# Antibody variants against a Tenacibaculum HK97 gp10 family protein

The target was an HK97 gp10 family phage protein from Tenacibaculum. Its binding site lay across helices and adjoining loops, where a hydrophobic patch was bordered by acidic residues and lysines.

Target sequence: MATLKEQLDRVKKLNPTRISKILFDSIRSIEKDLIEINTENQLSEGVDSEGKRLFNKRTKRSVYSPLTEEISGGRKKAGTPYTLEDTGDFYKGFFIETKKDKAVFSSKDSKTPLLVAEYGEIFGLTDKNLEAVIQKKLLPLLQKEIRRTLGI

Starting antibody Fv: VH: QVQLVQSGAEVKKPGASVKVSCKASGYTFTFWLINWVRQAPRQGLEWMGMIDPADGETRYAQKFKDRVTMTRDTSTSTVYMELSSLRSEDTAVYYCARSPPFSGSPGPLNYWGQGTLVTVSS VL: DIVMTQTPLSLSVTPGQPASISCRSSESLVDDDGRNALYWYLHKPGQPPQLLIYLASKRRSGVPDRFSGSGSGTDFTLKISRVEAEDVGVYYCMQGRQFPITFGGGTKVEIK

Co-folded model of the target and the binder:
């Protein structure tokens, strides 16, 4: 049984800076898993980060054209939904960066500015997937680390 | 990178139990679901159930619900499947397989263990 | 439970020739997001099953482009445009629409 003094010292370790660090460390620990959801379970399925079908704002289409199929050498099949996968470089470049109290998804691929301009909201989890991840995966991880710090 | 490594082959008598392990690596153990699928000789694939390693919540196929127990040990990143009251028809290769933690739909089984042969004979 | 029916039960194919495998579900596999929760696996001898096609038509990274999936609702097809020796094995469709997960009966593909 921890003494009252020992318990008070543990609580003092849970300041706002410490809680933020625990949160971002938890997010970093599941970075690859979060990226896999964004790429393989959203974009690859033709879905943007808002849960909508990927839509090219320039061409006003949501499926590849026959011309696009020809130009891509068959990698992009006409009539199928966009995925932004192409050669795989966009997906392979995904990372999560912590800036000022938020976690930001992005890609190191050189096409990223163009893809954002043409397709809009393509980074991050949909509200549905984010809610599931927060409730079932992230919060338990965070609670575990807080309990460890408090000795409970 | 993602890897599911299962325990070795087992030989059991009818009426016994078997416990097969599945050790996960290369990803966050508690983030993804683990399913168990078996294949009897000259038969198709049969889903047995799944476990969420984060909280230990399980869902079992009706056929197995009275005989199967799935557990996990988060300290070793290992899932266990125990099948009791074994019969000769339980002779099969047992696989663990990872799936996404989605609401509403089970989703794909995207990574599989190497399989564990369980032979039930008298 | 959603019953998955695969045909044919087996195919014996001359190398380089096409193959086509049918999968039918007893209920629509269209999920709440409008996607077909249908997956194709190849089970090669001595290996675990491998995911080839997800959501009816999306090839998994690393799967050759001779594999293609199509269909919607309750009727789905896997095509191999040119069968090669490495394609030998048993192909399964799987529904991921609702629990319990269910598989088709399998289609064995062999080389003549």
């Amino acid at each position: 049984m921890a003494t009252l003094k020992e318990q008070l010292d543990r609580v003092k370790k849970l300041n706002p800076t410490r809680i933020s660090k625990i949160l971002f460390d938890s997010i970093r620990s599941i970075e690859k898993d979060l990226i896999e959801i964004n790429t393989e379970n959203q974009l690859s399925e033709g879905v943007d980060s808002e849960g909508k079908r990927l839509f090219n704002k320039r061409t006003k289409r949501s499926v590849y054209s026959p011309l696009t199929e020809e130009i891509s050498g068959g990698r992009k099949k006409a009539g199928t939904p966009y995925t932004l996968e192409d050669t795989g470089d966009f997906y392979k470049g995904f990372f999560i960066e912590t800036k000022k109290d938020k976690a930001v998804f992005s890609s190191k691929d050189s096409k990223t500015p163009l893809l954002v301009a043409e397709y809009g909201e393509i980074f991050g989890l949909t509200d549905k997937n984010l809610e599931a991840v927060i409730q079932k995966k992230l919060l338990p991880l965070l609670q575990k680390e807080i309990r460890r710090t408090l000795g409970i | 990178q993602v890897q599911l490594v299962q325990s070795g082959a087992e030989v059991k008598k009818p009426g016994a139990s078997v416990k097969v392990s599945c050790k996960a690596s290369g990803y966050t153990f508690t983030f993804w679901l683990i399913n168990w699928v078996r294949q009897a000789p000259r038969q198709g694939l049969e889903w047995m159930g799944m476990i969420d390693p984060a909280d230990g919540e399980t869902r079992y196929a009706q056929k197995f619900k009275d005989r199967v127990t799935m557990t996990r040990d988060t300290s070793t990143s290992t899932v266990y499947m125990e099948l009791s009251s074994l019969r000769s028809e339980d002779t099969a290769v047992y696989y663990c397989a990872r799936s996404p933690p989605f609401s509403g739909s089970p989703g794909p089984l995207n990574y599989w263990g190497q399989g564990t042969l369980v032979t039930v004979s008298s | 439970d959603i019953v998955m029916t695969q045909t044919p039960l087996s195919l014996s194919v001359t190398p380089g020739q096409p193959a086509s495998i049918s999968c039918r579900s007893s209920e629509s596999l269209v999920d709440d997001d409008g996607r077909n929760a249908l997956y194709w696996y190849l089970h090669k001898p001595g290996q675990p099953p491998q995911l080839l096609i997800y959501l009816a038509s999306k090839r998994r990274s690393g799967v050759p482009d001779r594999f293609s999936g199509s269909g919607s609702g309750t009727d789905f097809t896997l095509k191999i445009s040119r069968v090669e020796a490495e394609d030998v094995g048993v192909y399964y469709c799987m529904q991921g629409r609702q629990f319990p997960i269910t598989f088709g009966g399998g289609t064995k593909v062999e080389i003549k």

Residues were numbered sequentially along each chain, with antibody positions marked VH or VL. All structures and binding effects described here were predicted by computation and were not measured in a laboratory. Each step was compared with the baseline, the best design up to that point.

## 1. VL K58→Q

VL K58→Q appeared to leave predicted affinity higher, and it entered the baseline. The CDR-L2 lysine had only grazed target S44, T80, P81 and T83, whereas glutamine hydrogen-bonded to the target S44 backbone and packed against E45. A shorter, neutral side chain may have suited this spot better than lysine.

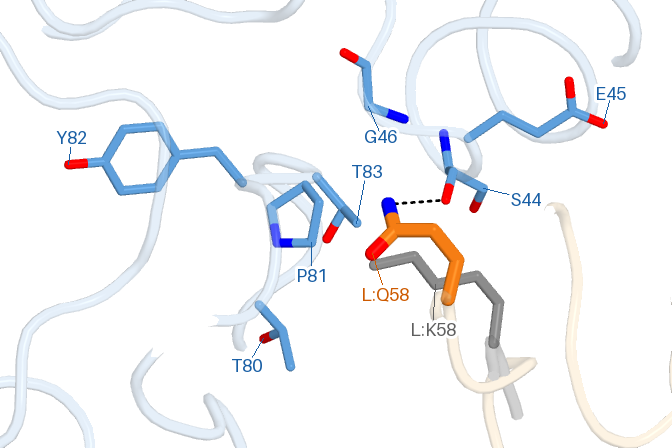
VL K58→Q near target S44, E45, T80 and P81, with the old side chain gray, the new one orange and target residues blue. Only one of the repeated predictions is pictured each time, with dashes for its possible hydrogen bonds; the description keeps to bonds found in a majority of the models.

## 2. VH W32→F/P100→S

Benchmarked against the baseline, VH W32→F/P100→S ranked about equally for predicted binding and was not kept. In CDR-H1, phenylalanine lost tryptophan's hydrogen bond to target D33 and its packing against D33, E36 and I37. In CDR-H3, serine replaced proline's packing against target N41 with a hydrogen bond. VH F31 also lost contacts while VH F102 gained some, so opposing effects may have cancelled.

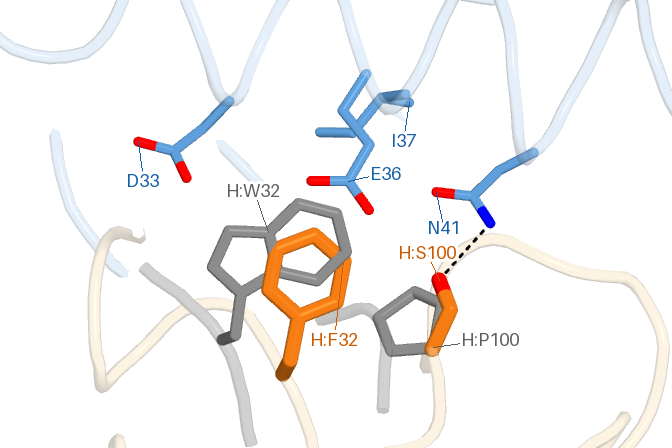
VH W32→F/P100→S with target D33, E36, I37 and N41.

## 3. VL R60→S

According to the model, VL R60→S likely had little effect on binding, and the baseline stood. Neither residue at this CDR-L2 position made a lasting contact with the target.

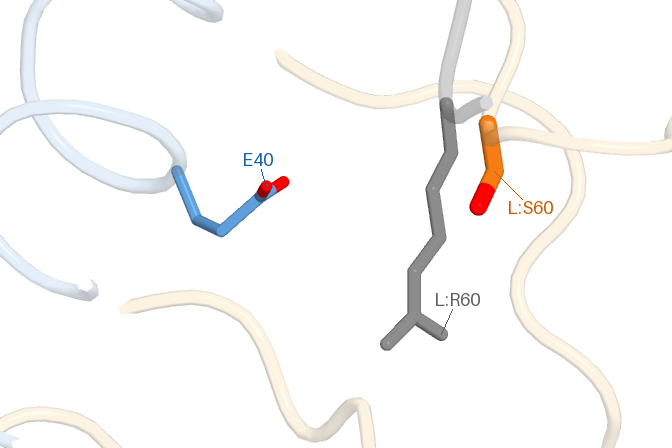
VL R60→S with target E40.

## 4. VH Y111→K

Predicted binding after VH Y111→K was about the same, so tyrosine stayed. Both residues at this CDR-H3 position merely brushed target E36. A salt bridge appeared between VH D55 and target K136 without evident benefit.

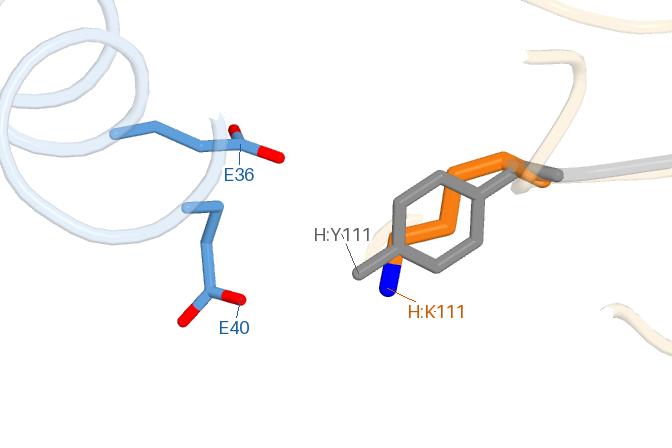
VH Y111→K with target E36 and E40.

## 5. VH P108→E/VL R60→Y

Computed affinity for VH P108→E/VL R60→Y declined from the baseline, and the pair was dropped. The CDR-H3 proline had lightly touched target N41. Glutamate hydrogen-bonded to it but sat close to the like charge of target E45. The tyrosine, like the arginine before it, made no stable contact, although other VL residues gained contacts with target S44 and K77. Charge repulsion was a plausible cause, but neither change was tested alone.

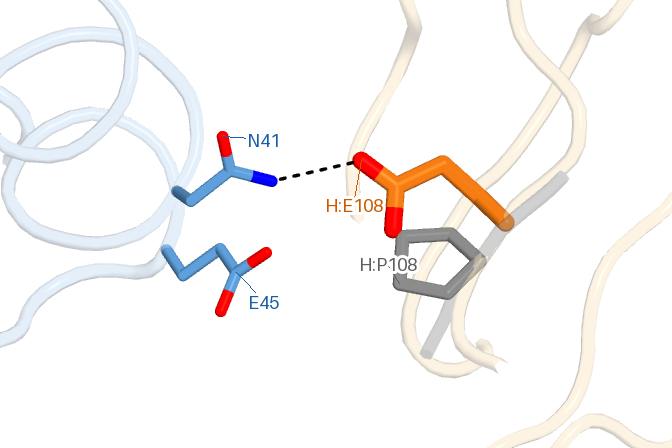
VH P108→E with target N41 and E45.

## 6. VH Y111→V

Against the target, VH Y111→V made for an essentially unchanged binder in the model and was not adopted. Valine gave up the marginal contact with target E36, which suggested that this position contributed little.

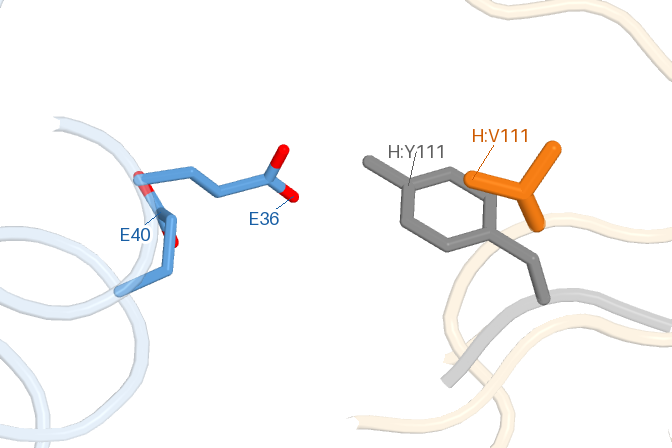
VH Y111→V with target E36 and E40.

## 7. VH F31→G

VH F31→G appeared to leave predicted affinity far lower and was rejected. The CDR-H1 phenylalanine had packed against target I30, D33, L34, I37, V133 and K137, with a backbone hydrogen bond to K137. The glycine variant could not be placed reliably on the target, probably because the ring had anchored the antibody in this largely hydrophobic patch.

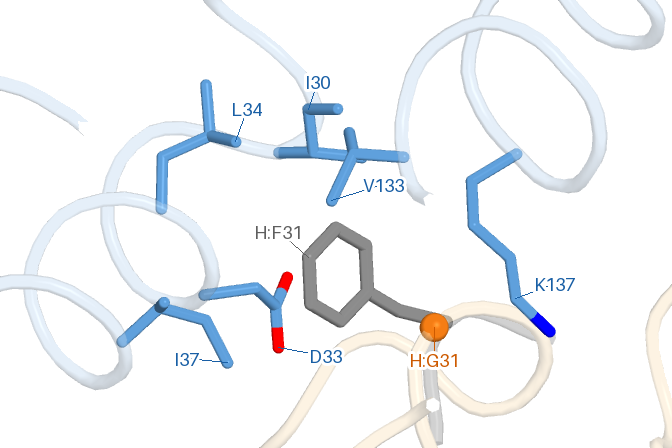
VH F31→G laid onto the earlier design's pose, with target I30, L34, I37 and V133.

## 8. VH W32→Y

Compared with the baseline, VH W32→Y ranked far lower for predicted binding and was discarded. Tryptophan had hydrogen-bonded to target D33 and lain against D33, E36 and I37, whereas the variant had no dependable binding geometry. Ring size alone seemed an incomplete explanation, given the phenylalanine in step 2. The tyrosine hydroxyl may have fitted poorly, or the accompanying serine may have compensated in that earlier step.

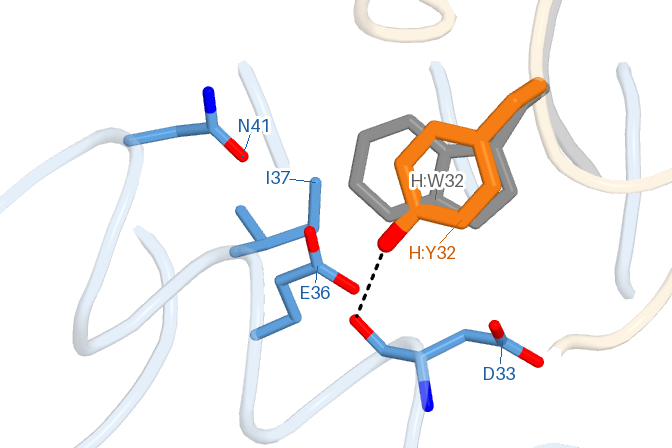
VH W32→Y with target D33, E36, I37 and N41.

## 9. VH F31→T

The model indicated that VH F31→T likely diminished binding greatly, so phenylalanine remained. As with glycine, no convincing bound arrangement emerged. Small, polar threonine presumably could not cover target I30, L34, I37 and V133 as the ring had.

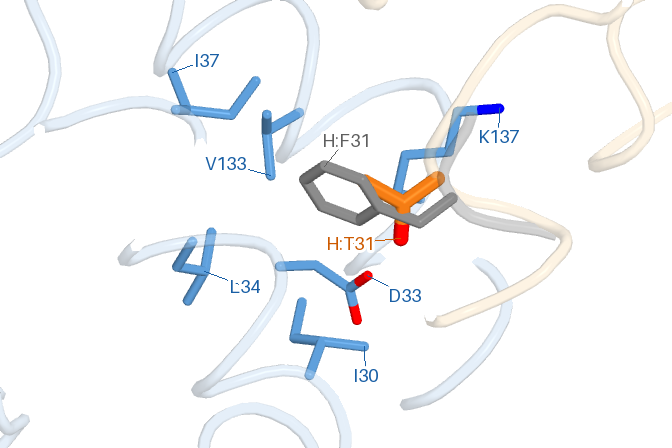
VH F31→T laid onto the earlier design's pose, with target I30, L34, I37 and V133.

## 10. VH E57→M/F102→H

Binding after VH E57→M/F102→H was predicted to be weaker, and neither change was kept. Methionine removed a CDR-H2 salt bridge to target K136. In CDR-H3, histidine lost phenylalanine's packing against target I37, N41 and N129 and only skimmed A132. Either loss, or both, could have accounted for the decline.

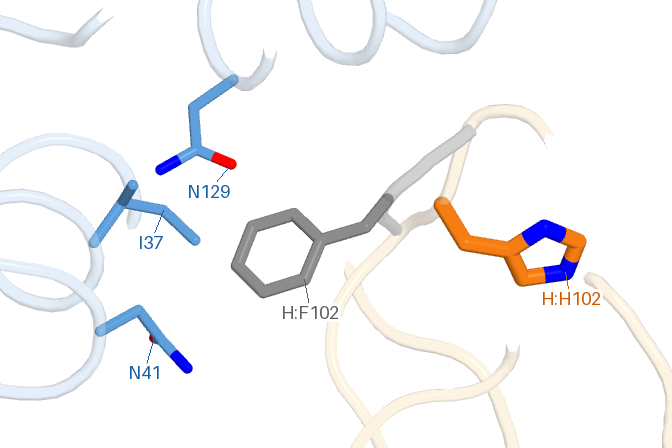
VH F102→H with target I37, N41 and N129.

## 11. VL R59→Y

Computed affinity for VL R59→Y improved on the baseline, and the change was carried forward. The CDR-L2 arginine had made only glancing contact with target G74, R75 and K77. Tyrosine packed against target R75 and hydrogen-bonded to its backbone, while VH D55 gained a salt bridge to target K136. A neutral ring probably suited this basic loop better than another positive charge.

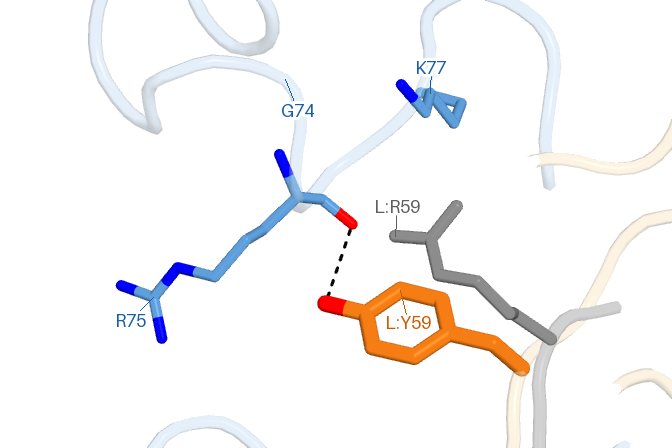
VL R59→Y with target G74, R75 and K77.

## 12. VL Q58→N

VL Q58→N made for a binder of similar predicted strength, and glutamine was retained. The shorter asparagine lost the hydrogen bond to the target S44 backbone and scarcely reached S44, E45 and G46. VL R35 also lost its packing against target V47. The gain in step 1 may therefore have owed more to removing lysine than to glutamine's particular contacts.

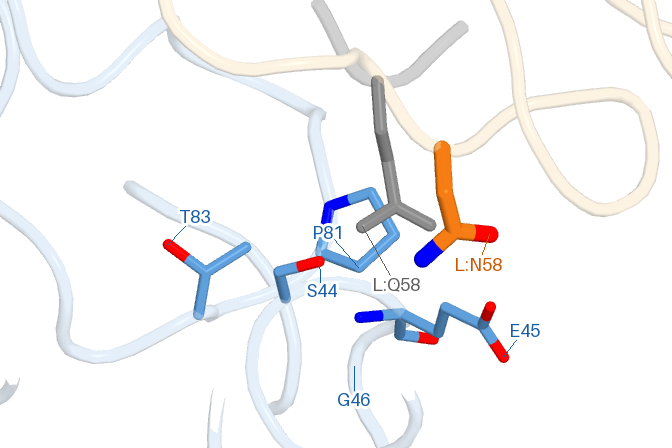
VL Q58→N with target S44, E45 and G46.

## 13. VH S103→F/VL S61→N

VH S103→F/VL S61→N seemed to leave predicted affinity higher, and both changes joined the baseline. The CDR-H3 serine had lacked a steady contact, and phenylalanine only brushed target K136. In CDR-L2, serine and asparagine alike grazed target E85.

Elsewhere, VH D52 gained a salt bridge to target K136, VH P101 packed against target I37, and VH F102 exchanged target N41 for A132. The benefit may thus have been indirect, and it could not be assigned to either change.

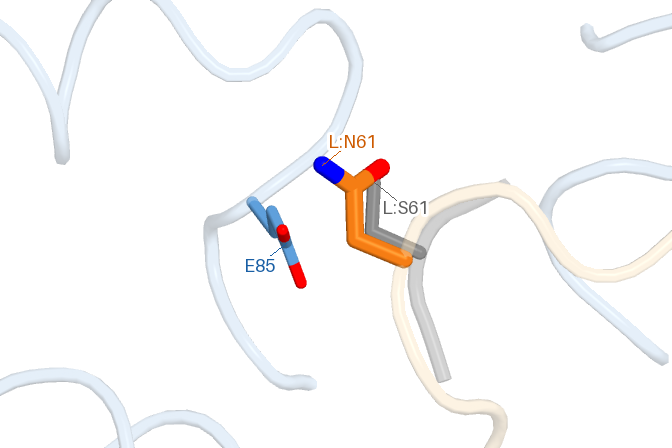
VL S61→N with target E85.

## 14. VH P101→Y

Set against the baseline, VH P101→Y ranked far lower for predicted binding and was rejected. The CDR-H3 proline had rested on target I37, whereas tyrosine lay against A132 and K136. VH T28 gained a hydrogen bond to the target S29 backbone, but VH W32, D52 and P100 lost their contacts with target I37, K136 and N41, respectively. Replacing a compact, rigid residue with a bulky one probably disturbed the surrounding interface.

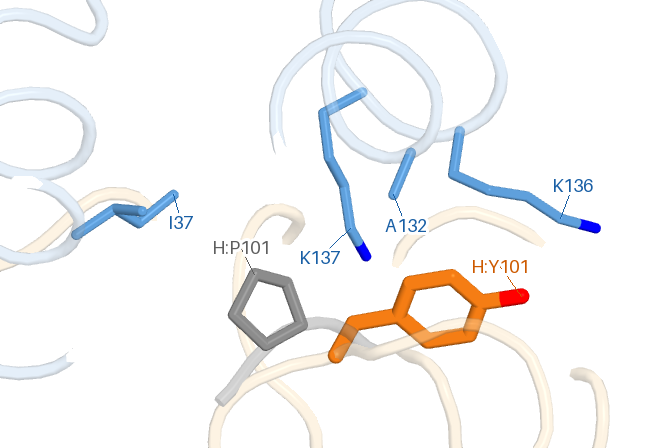
VH P101→Y with target I37, A132, K136 and K137.

## 15. VL Y54→P

By the model's account, VL Y54→P likely had little effect on binding, and it was not adopted. The framework tyrosine had hydrogen-bonded to target S44 and packed against S44 and E45. Proline held none of these contacts, and VL Q58 lost its bond to the target S44 backbone. The contacts did not explain this tolerance.

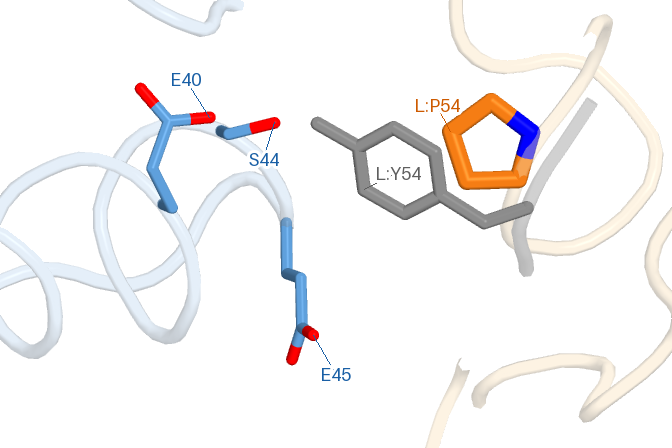
VL Y54→P with target E40, S44 and E45.

## 16. VH E57→D

Modelled binding after VH E57→D was about the same, and the baseline stood. Both acids formed a salt bridge from CDR-H2 to target K136, suggesting that the flexible lysine accommodated either length.

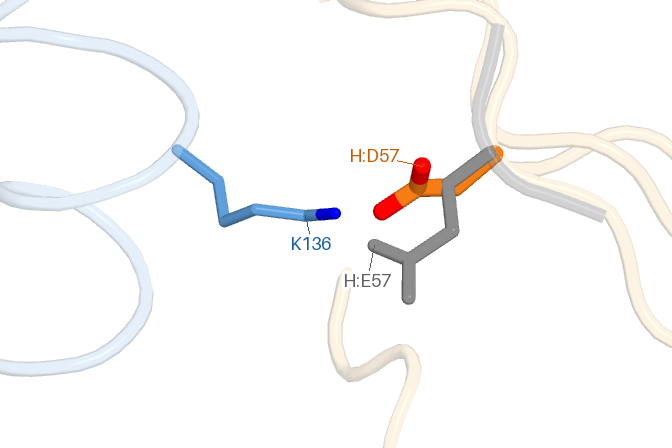
VH E57→D with target K136.

## 17. VH R98→K

Computed affinity for VH R98→K fell below the baseline, so arginine stayed. Lysine preserved the CDR-H3 salt bridge to target E36, and VL Y59 gained a hydrogen bond to target K77. However, VH T28 lost its packing against target I30, and VL D33 its salt bridge to target K128. Arginine's longer reach and planar guanidinium group may have positioned the antibody better.

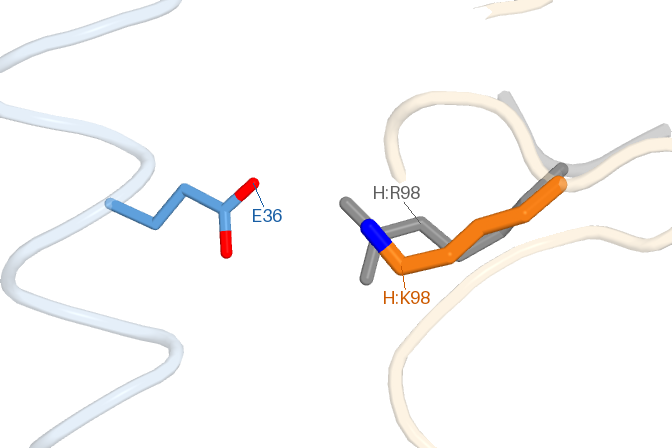
VH R98→K with target E36.

## Final design and predicted preferences

The best design came from step 13 and carried VH S103→F and VL K58→Q/R59→Y/S61→N. It ranked far above the start for predicted binding, with moderate confidence in the modelled interface.

Final sequence: VH: QVQLVQSGAEVKKPGASVKVSCKASGYTFTFWLINWVRQAPRQGLEWMGMIDPADGETRYAQKFKDRVTMTRDTSTSTVYMELSSLRSEDTAVYYCARSPPFFGSPGPLNYWGQGTLVTVSS VL: DIVMTQTPLSLSVTPGQPASISCRSSESLVDDDGRNALYWYLHKPGQPPQLLIYLASQYRNGVPDRFSGSGSGTDFTLKISRVEAEDVGVYYCMQGRQFPITFGGGTKVEIK

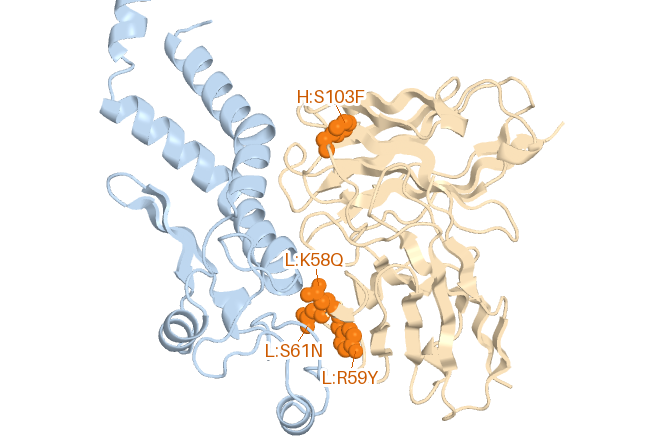
The final complex, with the target pale blue, the binder pale orange and side chains that differ from the start shown as orange spheres.

The predictions favored a hydrophobic core around target I37, formed by phenylalanine at VH 31, tryptophan at VH 32, proline at VH 101 and, less certainly, phenylalanine at VH 102. Complementary charges surrounded it, with arginine at VH 98 facing target E36 and acids at VH 52, 55 and 57 facing the target K136–K137 pair. In VL, the predictions favored a neutral amide at 58 beside target S44 and E45, and tyrosine at 59, which lay against target K77 in the final model. VH F103 and VL N61 were supported only as a pair.

The changes to avoid, on these predictions, were small residues at VH 31, tyrosine at VH 32 or 101, lysine at VH 98, positive charges at VL 58 and 59, and possibly an acid at VH 108 next to target E45.